Mutating a minibinder against a HicB-like antitoxin

The target is a bacterial protein containing a HicB-like antitoxin domain.

Target sequence: MDIYYAIFSPDDDGWSVRFPDALSVNTCGETVEKSLEMAVDALSAIMVLGRKGREYEAPRPYVEIRKEAKQGELIFPVLPSEKAMDEYRPKKRINVMIPVDLLERVNEYVKTQEGLDRSRFICGAVERVLG

Starting binder sequence: MEIIQRVFFPVKGRKYILLQYETEDPSKPLFSIYDVKEQRKIFDKKTLKELKEFAKRKGFEKLNDVVQ

Structure prediction before any mutation:
Amino acid sequence: MDIYYAIFSPDDDGWSVRFPDALSVNTCGETVEKSLEMAVDALSAIMVLGRKGREYEAPRPYVEIRKEAKQGELIFPVLPSEKAMDEYRPKKRINVMIPVDLLERVNEYVKTQEGLDRSRFICGAVERVLG
Amino acid sequence: MEIIQRVFFPVKGRKYILLQYETEDPSKPLFSIYDVKEQRKIFDKKTLKELKEFAKRKGFEKLNDVVQ
């Protein structure tokens, strides 16, 4: 995964965020910290959903991006998040039959694991088998 | 129709994506709003006028700034 530089432009309500190398992608935030969170999320989404060469390009280095920033704008390096990218992966709902005792064990297990739910647990198990 | 812009915005902590589509007439783009958590569109391929009316009803204030 490559770093993309985002430009934060001040506005009345905080910051507007653009990516010179992914001009189709925009976001915003009320603070720099929130804007960075939104920037990571938006970049992660475009890496999964977008079409390279159409919605984003190969990233340019900082020395080139800084030339596109105006006075008062900030520049931040942004790296896609694997967790956010996984959230944007297309998904379908399916119906399956699972023995009740097995399902209860799954439910109890995921309760003990931070950030885990049944769907992620099942997908993880399937990926371990299918490789 | 091709997606030409994605605007990521939160409303009360919930993430949405405004999708802008290019149409045969560049002066008449179409828009959708995607609910990230539900993974579905709550508003699909409507005109700018319809988008502004929807945004007003839903209280999506920041959206009015983006689509002006």
């Amino acid at each position: 995964m490559d770093i993309y530089y985002a430009i934060f432009s001040p506005d009345d309500d905080g910051w507007s965020v653009r990516f010179p190398d992914a001009l189709s992608v925009n976001t915003c935030g009320e603070t720099v910290e929130k804007s960075l969170e939104m920037a990571v999320d938006a970049l992660s989404a475009i890496m999964v959903l977008g079409r390279k060469g159409r919605e984003y390009e190969a990233p340019r280095p900082y020395v080139e991006i800084r030339k596109e920033a105006k006075q008062g704008e900030l520049i931040f390096p942004v790296l896609p998040s694997e967790k956010a990218m996984d959230e944007y992966r297309p998904k379908k709902r399916i119906n399956v039959m699972i023995p009740v005792d097995l399902l209860e064990r799954v439910n109890e297990y995921v309760k003990t694991q931070e950030g885990l739910d049944r769907s992620r647990f099942i997908c993880g198990a399937v990926e371990r088998v299918l490789g | 129709m091709e997606i030409i812009q994605r605007v990521f915005f939160p409303v009360k902590g919930r993430k949405y994506i405004l999708l802008q589509y290019e149409t045969e007439d560049p002066s008449k783009p179409l828009f959708s709003i995607y609910d990230v958590k539900e993974q579905r569109k709550i508003f699909d391929k409507k005109t700018l006028k319809e988008l502004k009316e929807f945004a007003k009803r839903k209280g999506f204030e920041k959206l009015n700034d983006v689509v002006q």

All structures and effects described here are a model's predictions and have not been measured.

With the starting binder as our baseline, the first mutation is F9->W, in the binder's first strand, where F9 only grazes target M38. In this variant, the binder's predicted hold on the target is weaker. Tryptophan makes no more of M38, and although binder Q5 and Q39 gain hydrogen bonds, the contacts do not explain the decline.

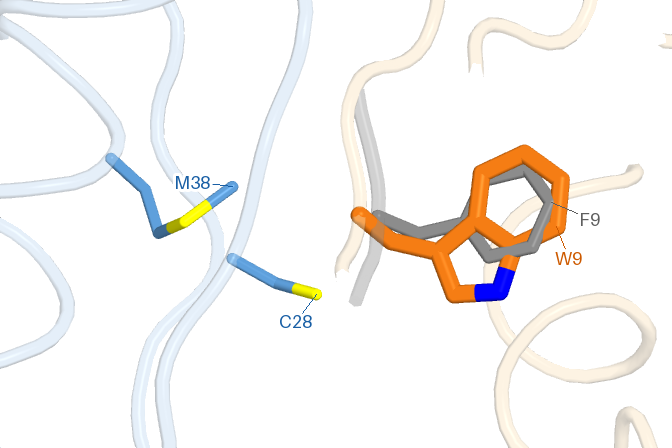
F9->W near target C28 and M38, with the old side chain gray, the new one orange and target residues blue. The close-ups each come from a single predicted structure, whose polar contacts are dashed; only those that persist from model to model count as bonds in the text.

K15->R alters a second-strand lysine that rests against target D41 and forms salt bridges with target D41 and E87. Binding-wise, the variant is predicted to be impaired. The model cannot place it reliably on the target. Since the charge is preserved, arginine's bulkier tip may be a poor fit.

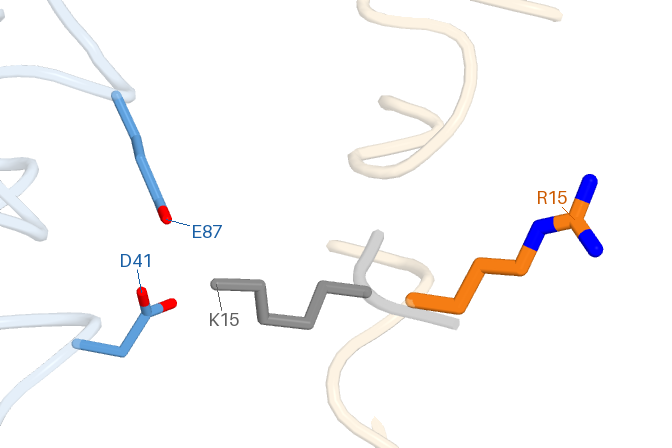
K15->R, overlaid on the baseline pose, with target D41 and E87.

F8->Y adds a hydroxyl to a first-strand ring nestled among target V25, A42, A45 and Y88. Our model estimates that this diminishes binding. The ring keeps those neighbors, but binder I3 and R6 lose hydrogen bonds while Q5 and Q39 gain them. This largely nonpolar pocket probably accommodates a polar group poorly.

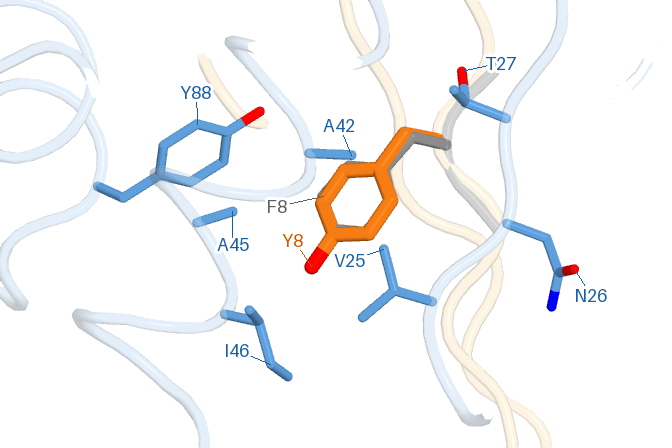
F8->Y among target V25, A42, A45, I46 and Y88.

I4->T replaces a first-strand residue that brushes target S24. The mutation has a neutral influence on predicted binding. Threonine sits just as loosely, suggesting that this side chain matters little, although binder I3 and R6 lose hydrogen bonds to target R51 and L49, respectively. We keep I4.

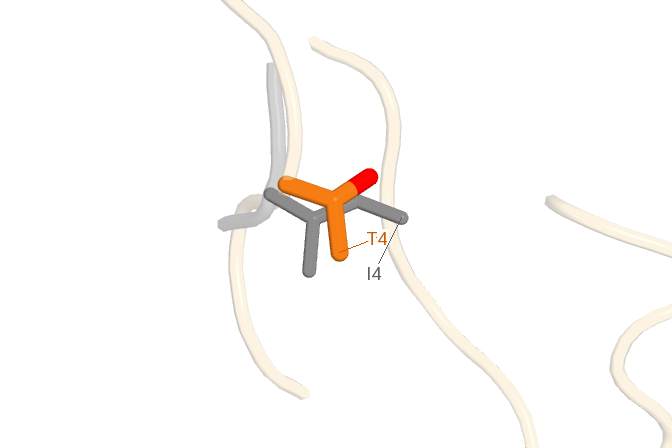
I4->T, with no target residue near enough to show.

R6->Y changes a first-strand arginine that forms a salt bridge with target E55, leans on target L49 and hydrogen-bonds to the L49 backbone. Honestly, this mutant looks like an improvement in the model. Tyrosine preserves the backbone pairing with target S24 and N26 and lies against target I46 and E55. Binder Q5 gains a hydrogen bond to target N26, binder Q39 bonds to the backbone of target R89 and K91, and binder I3 loses its bond to target R51. Those gains also appear in the weaker F9->W mutant, so the ring's packing is the likelier cause. Y6 joins the baseline.

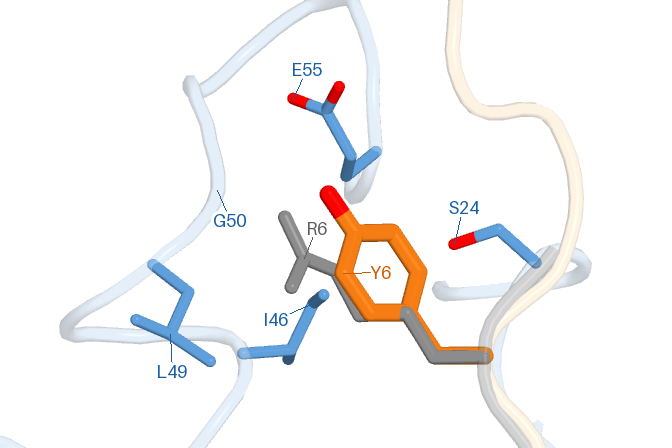
R6->Y with target S24, I46, L49 and E55.

Y6->F removes the hydroxyl from the ring lying against target I46 and E55. In this variant, the binder's computed hold on the target is far weaker. No dependable bound arrangement emerges. The hydroxyl may suit the polar surroundings of E55, though no specific hydrogen bond accounts for its importance.

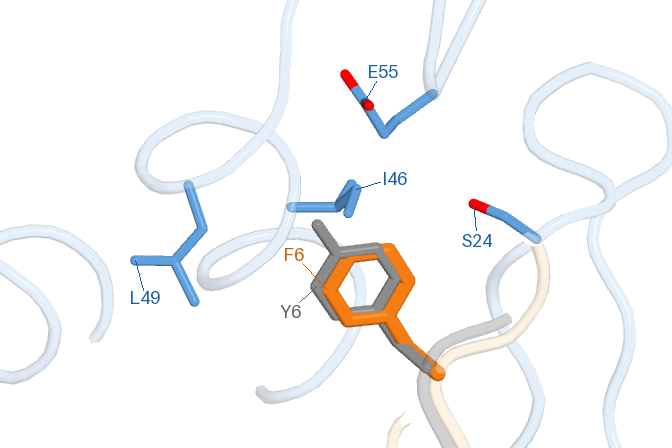
Y6->F with target S24, I46, L49 and E55.

Y6->N exchanges the same ring, and its contact with target I46 and E55, for a small amide. Predicted binding is severely impaired, and again the binder's placement is uncertain. Taken together, the variants suggest that position 6 needs both reach and a polar tip, which tyrosine and arginine have. Y6 stays.

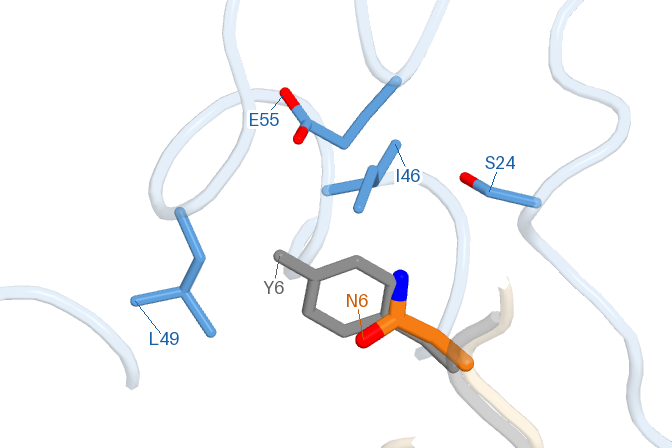
Y6->N with target S24, I46, L49 and E55.

I3->L modifies the binder's opening loop, where I3 lightly touches target R54 and E55. Our model estimates that the mutation reduces binding. Leucine retains only a glancing contact with R54, a difference too small to explain the result.

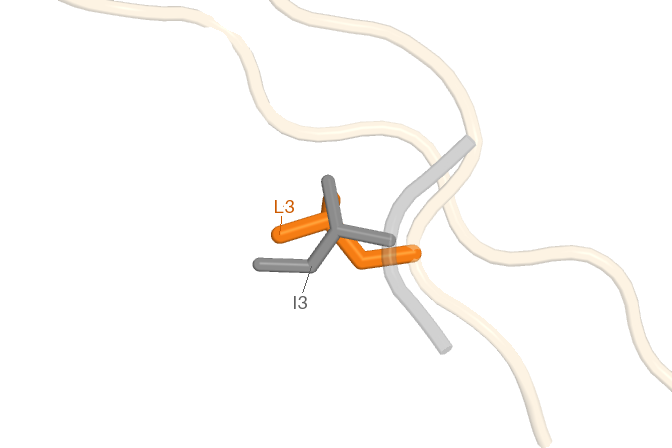
I3->L, with no target residue close enough to draw.

P10->K replaces a first-strand proline that only skims target M38 in the baseline. This mutation within the binding region is predicted to favor binding. Lysine lies along M38 and forms a salt bridge with target E37. Its hydrocarbon stem probably suits the methionine while its charge complements the acid. K10 is carried forward.

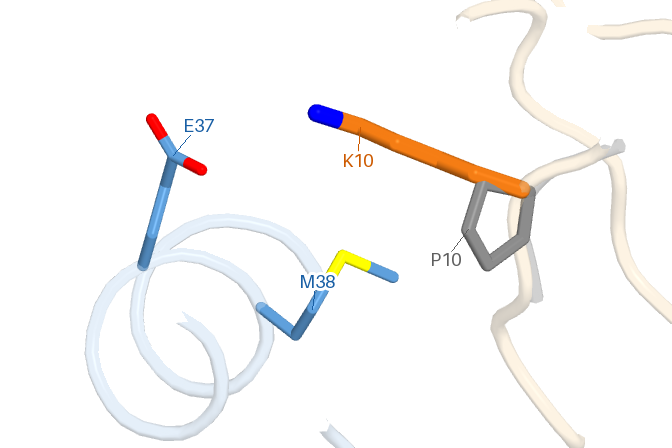
P10->K beside target E37 and M38.

Q5->G removes a first-strand side chain that hydrogen-bonds to target N26. In the model, this mutant looks like a large step backward. Glycine hardly reaches target S24, and binder E2 loses its salt bridge with target R51. Beyond the lost contacts, glycine's flexibility may loosen the strand that pairs with the target.

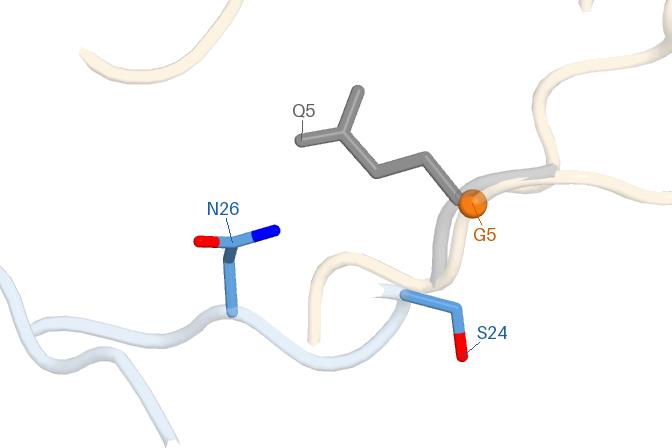
Q5->G beside target S24 and N26.

V7->Y enlarges a first-strand residue in faint contact with target N26. In this variant, the binder's predicted hold on the target is stronger. The ring settles against N26, binder Y6 adds a backbone hydrogen bond to that residue, and binder Q5 closes onto target S24. Binder E2 leans on target R54 but loses its salt bridge with target R51. The broad ring likely covers N26 better and tightens the strand pairing. Y7 enters the baseline.

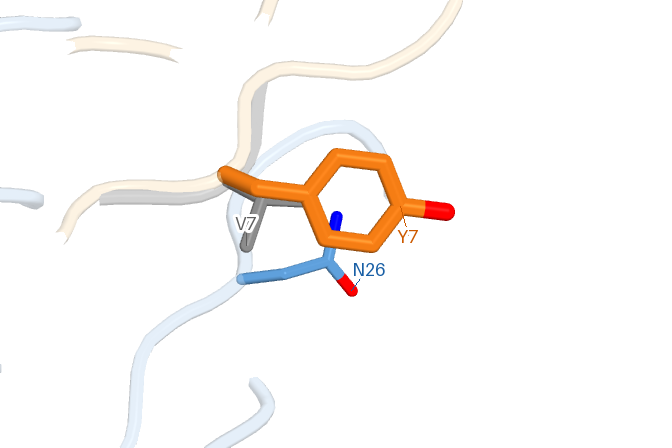
V7->Y beside target N26.

F8->R puts a charge in place of the ring held by target V25, A42, A45 and Y88. Binding-wise, the variant is predicted to be greatly impaired, with no trustworthy pose. As with tyrosine here, the likely problem is polarity in a nonpolar pocket, and burying a charge costs more than burying a hydroxyl.

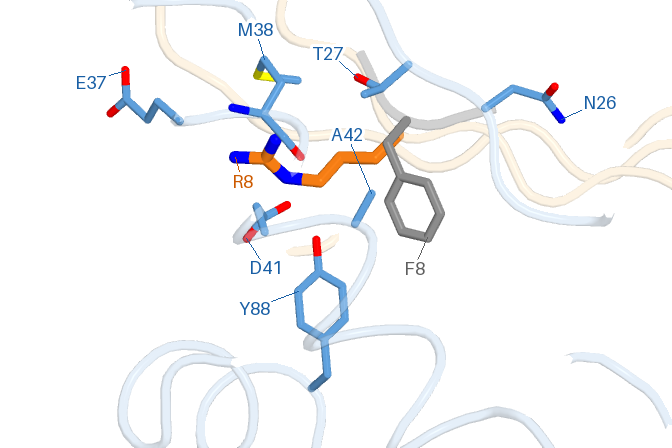
F8->R, overlaid on the baseline pose, with target N26, M38, D41, A42 and Y88.

Q5->N shortens the side chain that rests on target S24 and hydrogen-bonds to target N26. Our model estimates that binding is essentially unchanged. Asparagine only grazes target L23, S24 and N26, while binder Y7 gains contact with target T27 and C28, perhaps compensating. The hydrogen bond thus seems dispensable here, which points toward flexibility as glycine's problem. We keep Q5.

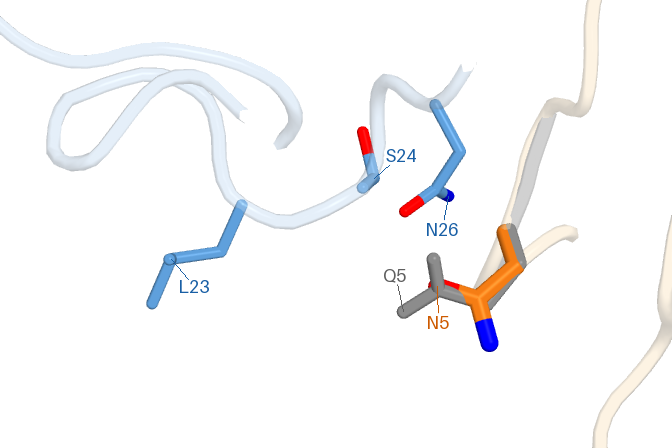
Q5->N with target L23, S24 and N26.

E2->I removes an opening-loop acid that lies against target R54 and forms a salt bridge with it. The mutation has a neutral influence on computed binding. Isoleucine scarcely meets R54, so the bridge is probably worth little, as is common for exposed charge pairs. E2 remains.

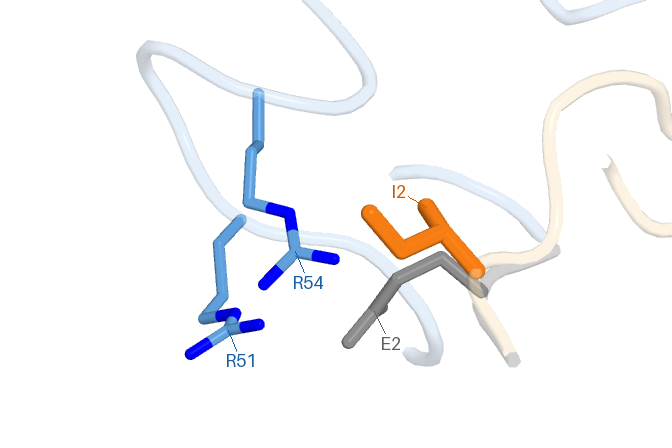
E2->I near target R51 and R54.

F43->K changes a residue in the binder's fourth strand that has no lasting target contact. Honestly, this mutant looks like a wash in the prediction. Lysine does not engage the target either, which likely explains the result, and binder E2 loses its packing against target R54 at no evident cost. The baseline stands.

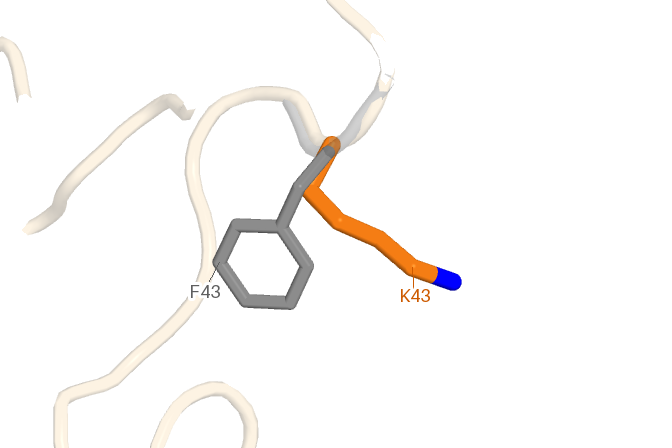
F43->K, with no target residue within drawing range.

E38->D shortens a binder loop residue that makes no persistent contact with the target. In this variant, the binder's expected hold is about the same. Aspartate keeps the charge and likewise finds no partner, so there is probably little to gain or lose. E38 stays.

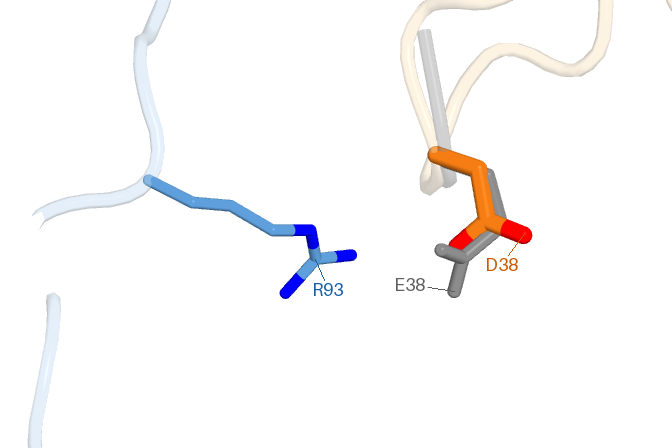
E38->D near target R93.

I4->T returns on the current baseline, where I4 still just brushes target S24. Predicted binding is again about unchanged. Threonine makes the same slight contact, and binder E2 loses its packing against target R54. Position 4 appears peripheral in both settings, and I4 is retained.

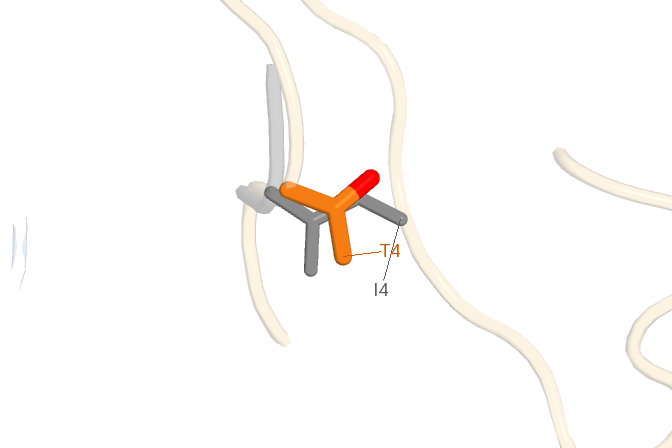
I4->T on the current baseline, with no target residue near enough to show.

K10->R replaces a lysine that now lies along target M38 without its earlier salt bridge. Our model estimates that the mutation leaves binding much as it is. Arginine keeps the M38 contact and pairs with target E37, but approaches the positive target K34, while binder Q5 loses its packing on target S24. These effects may cancel, and we keep K10.

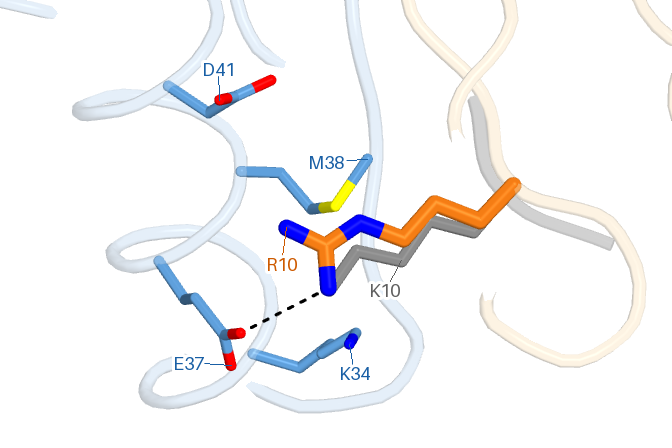
K10->R with target K34, E37, M38 and D41.

The best design combines R6->Y, V7->Y and P10->K, and is predicted to bind far better than the starting binder.

Final binder sequence: MEIIQYYFFKVKGRKYILLQYETEDPSKPLFSIYDVKEQRKIFDKKTLKELKEFAKRKGFEKLNDVVQ

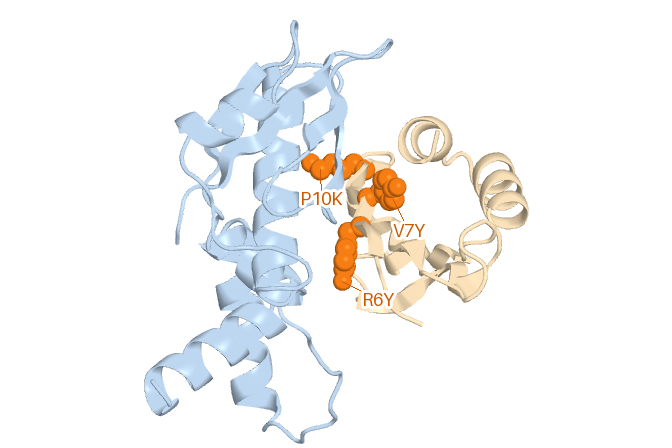
The final complex, with the target pale blue, the binder pale orange and the mutated side chains as orange spheres.

For this target, the predictions favor a binder whose first strand pairs backbone to backbone with target S24 and N26. Along that strand, they favor phenylalanine at position 8 for the pocket of target V25, A42, A45 and Y88, tyrosine at 6 against target I46 and E55, and tyrosine at 7 over target N26. Binder position 10 suits a long, positive side chain along target M38, and position 5 accepts glutamine or asparagine.

Around this core, the model prefers lysine at binder position 15, facing target D41 and E87, while the mutations tried at binder positions 2, 4, 38 and 43 make little difference. The predictions argue against glycine at 5, polar or charged groups at 8, and either a short side chain or a ring without its hydroxyl at 6. They also counsel care with seemingly conservative swaps, since I3->L, F9->W and K15->R each weaken computed binding.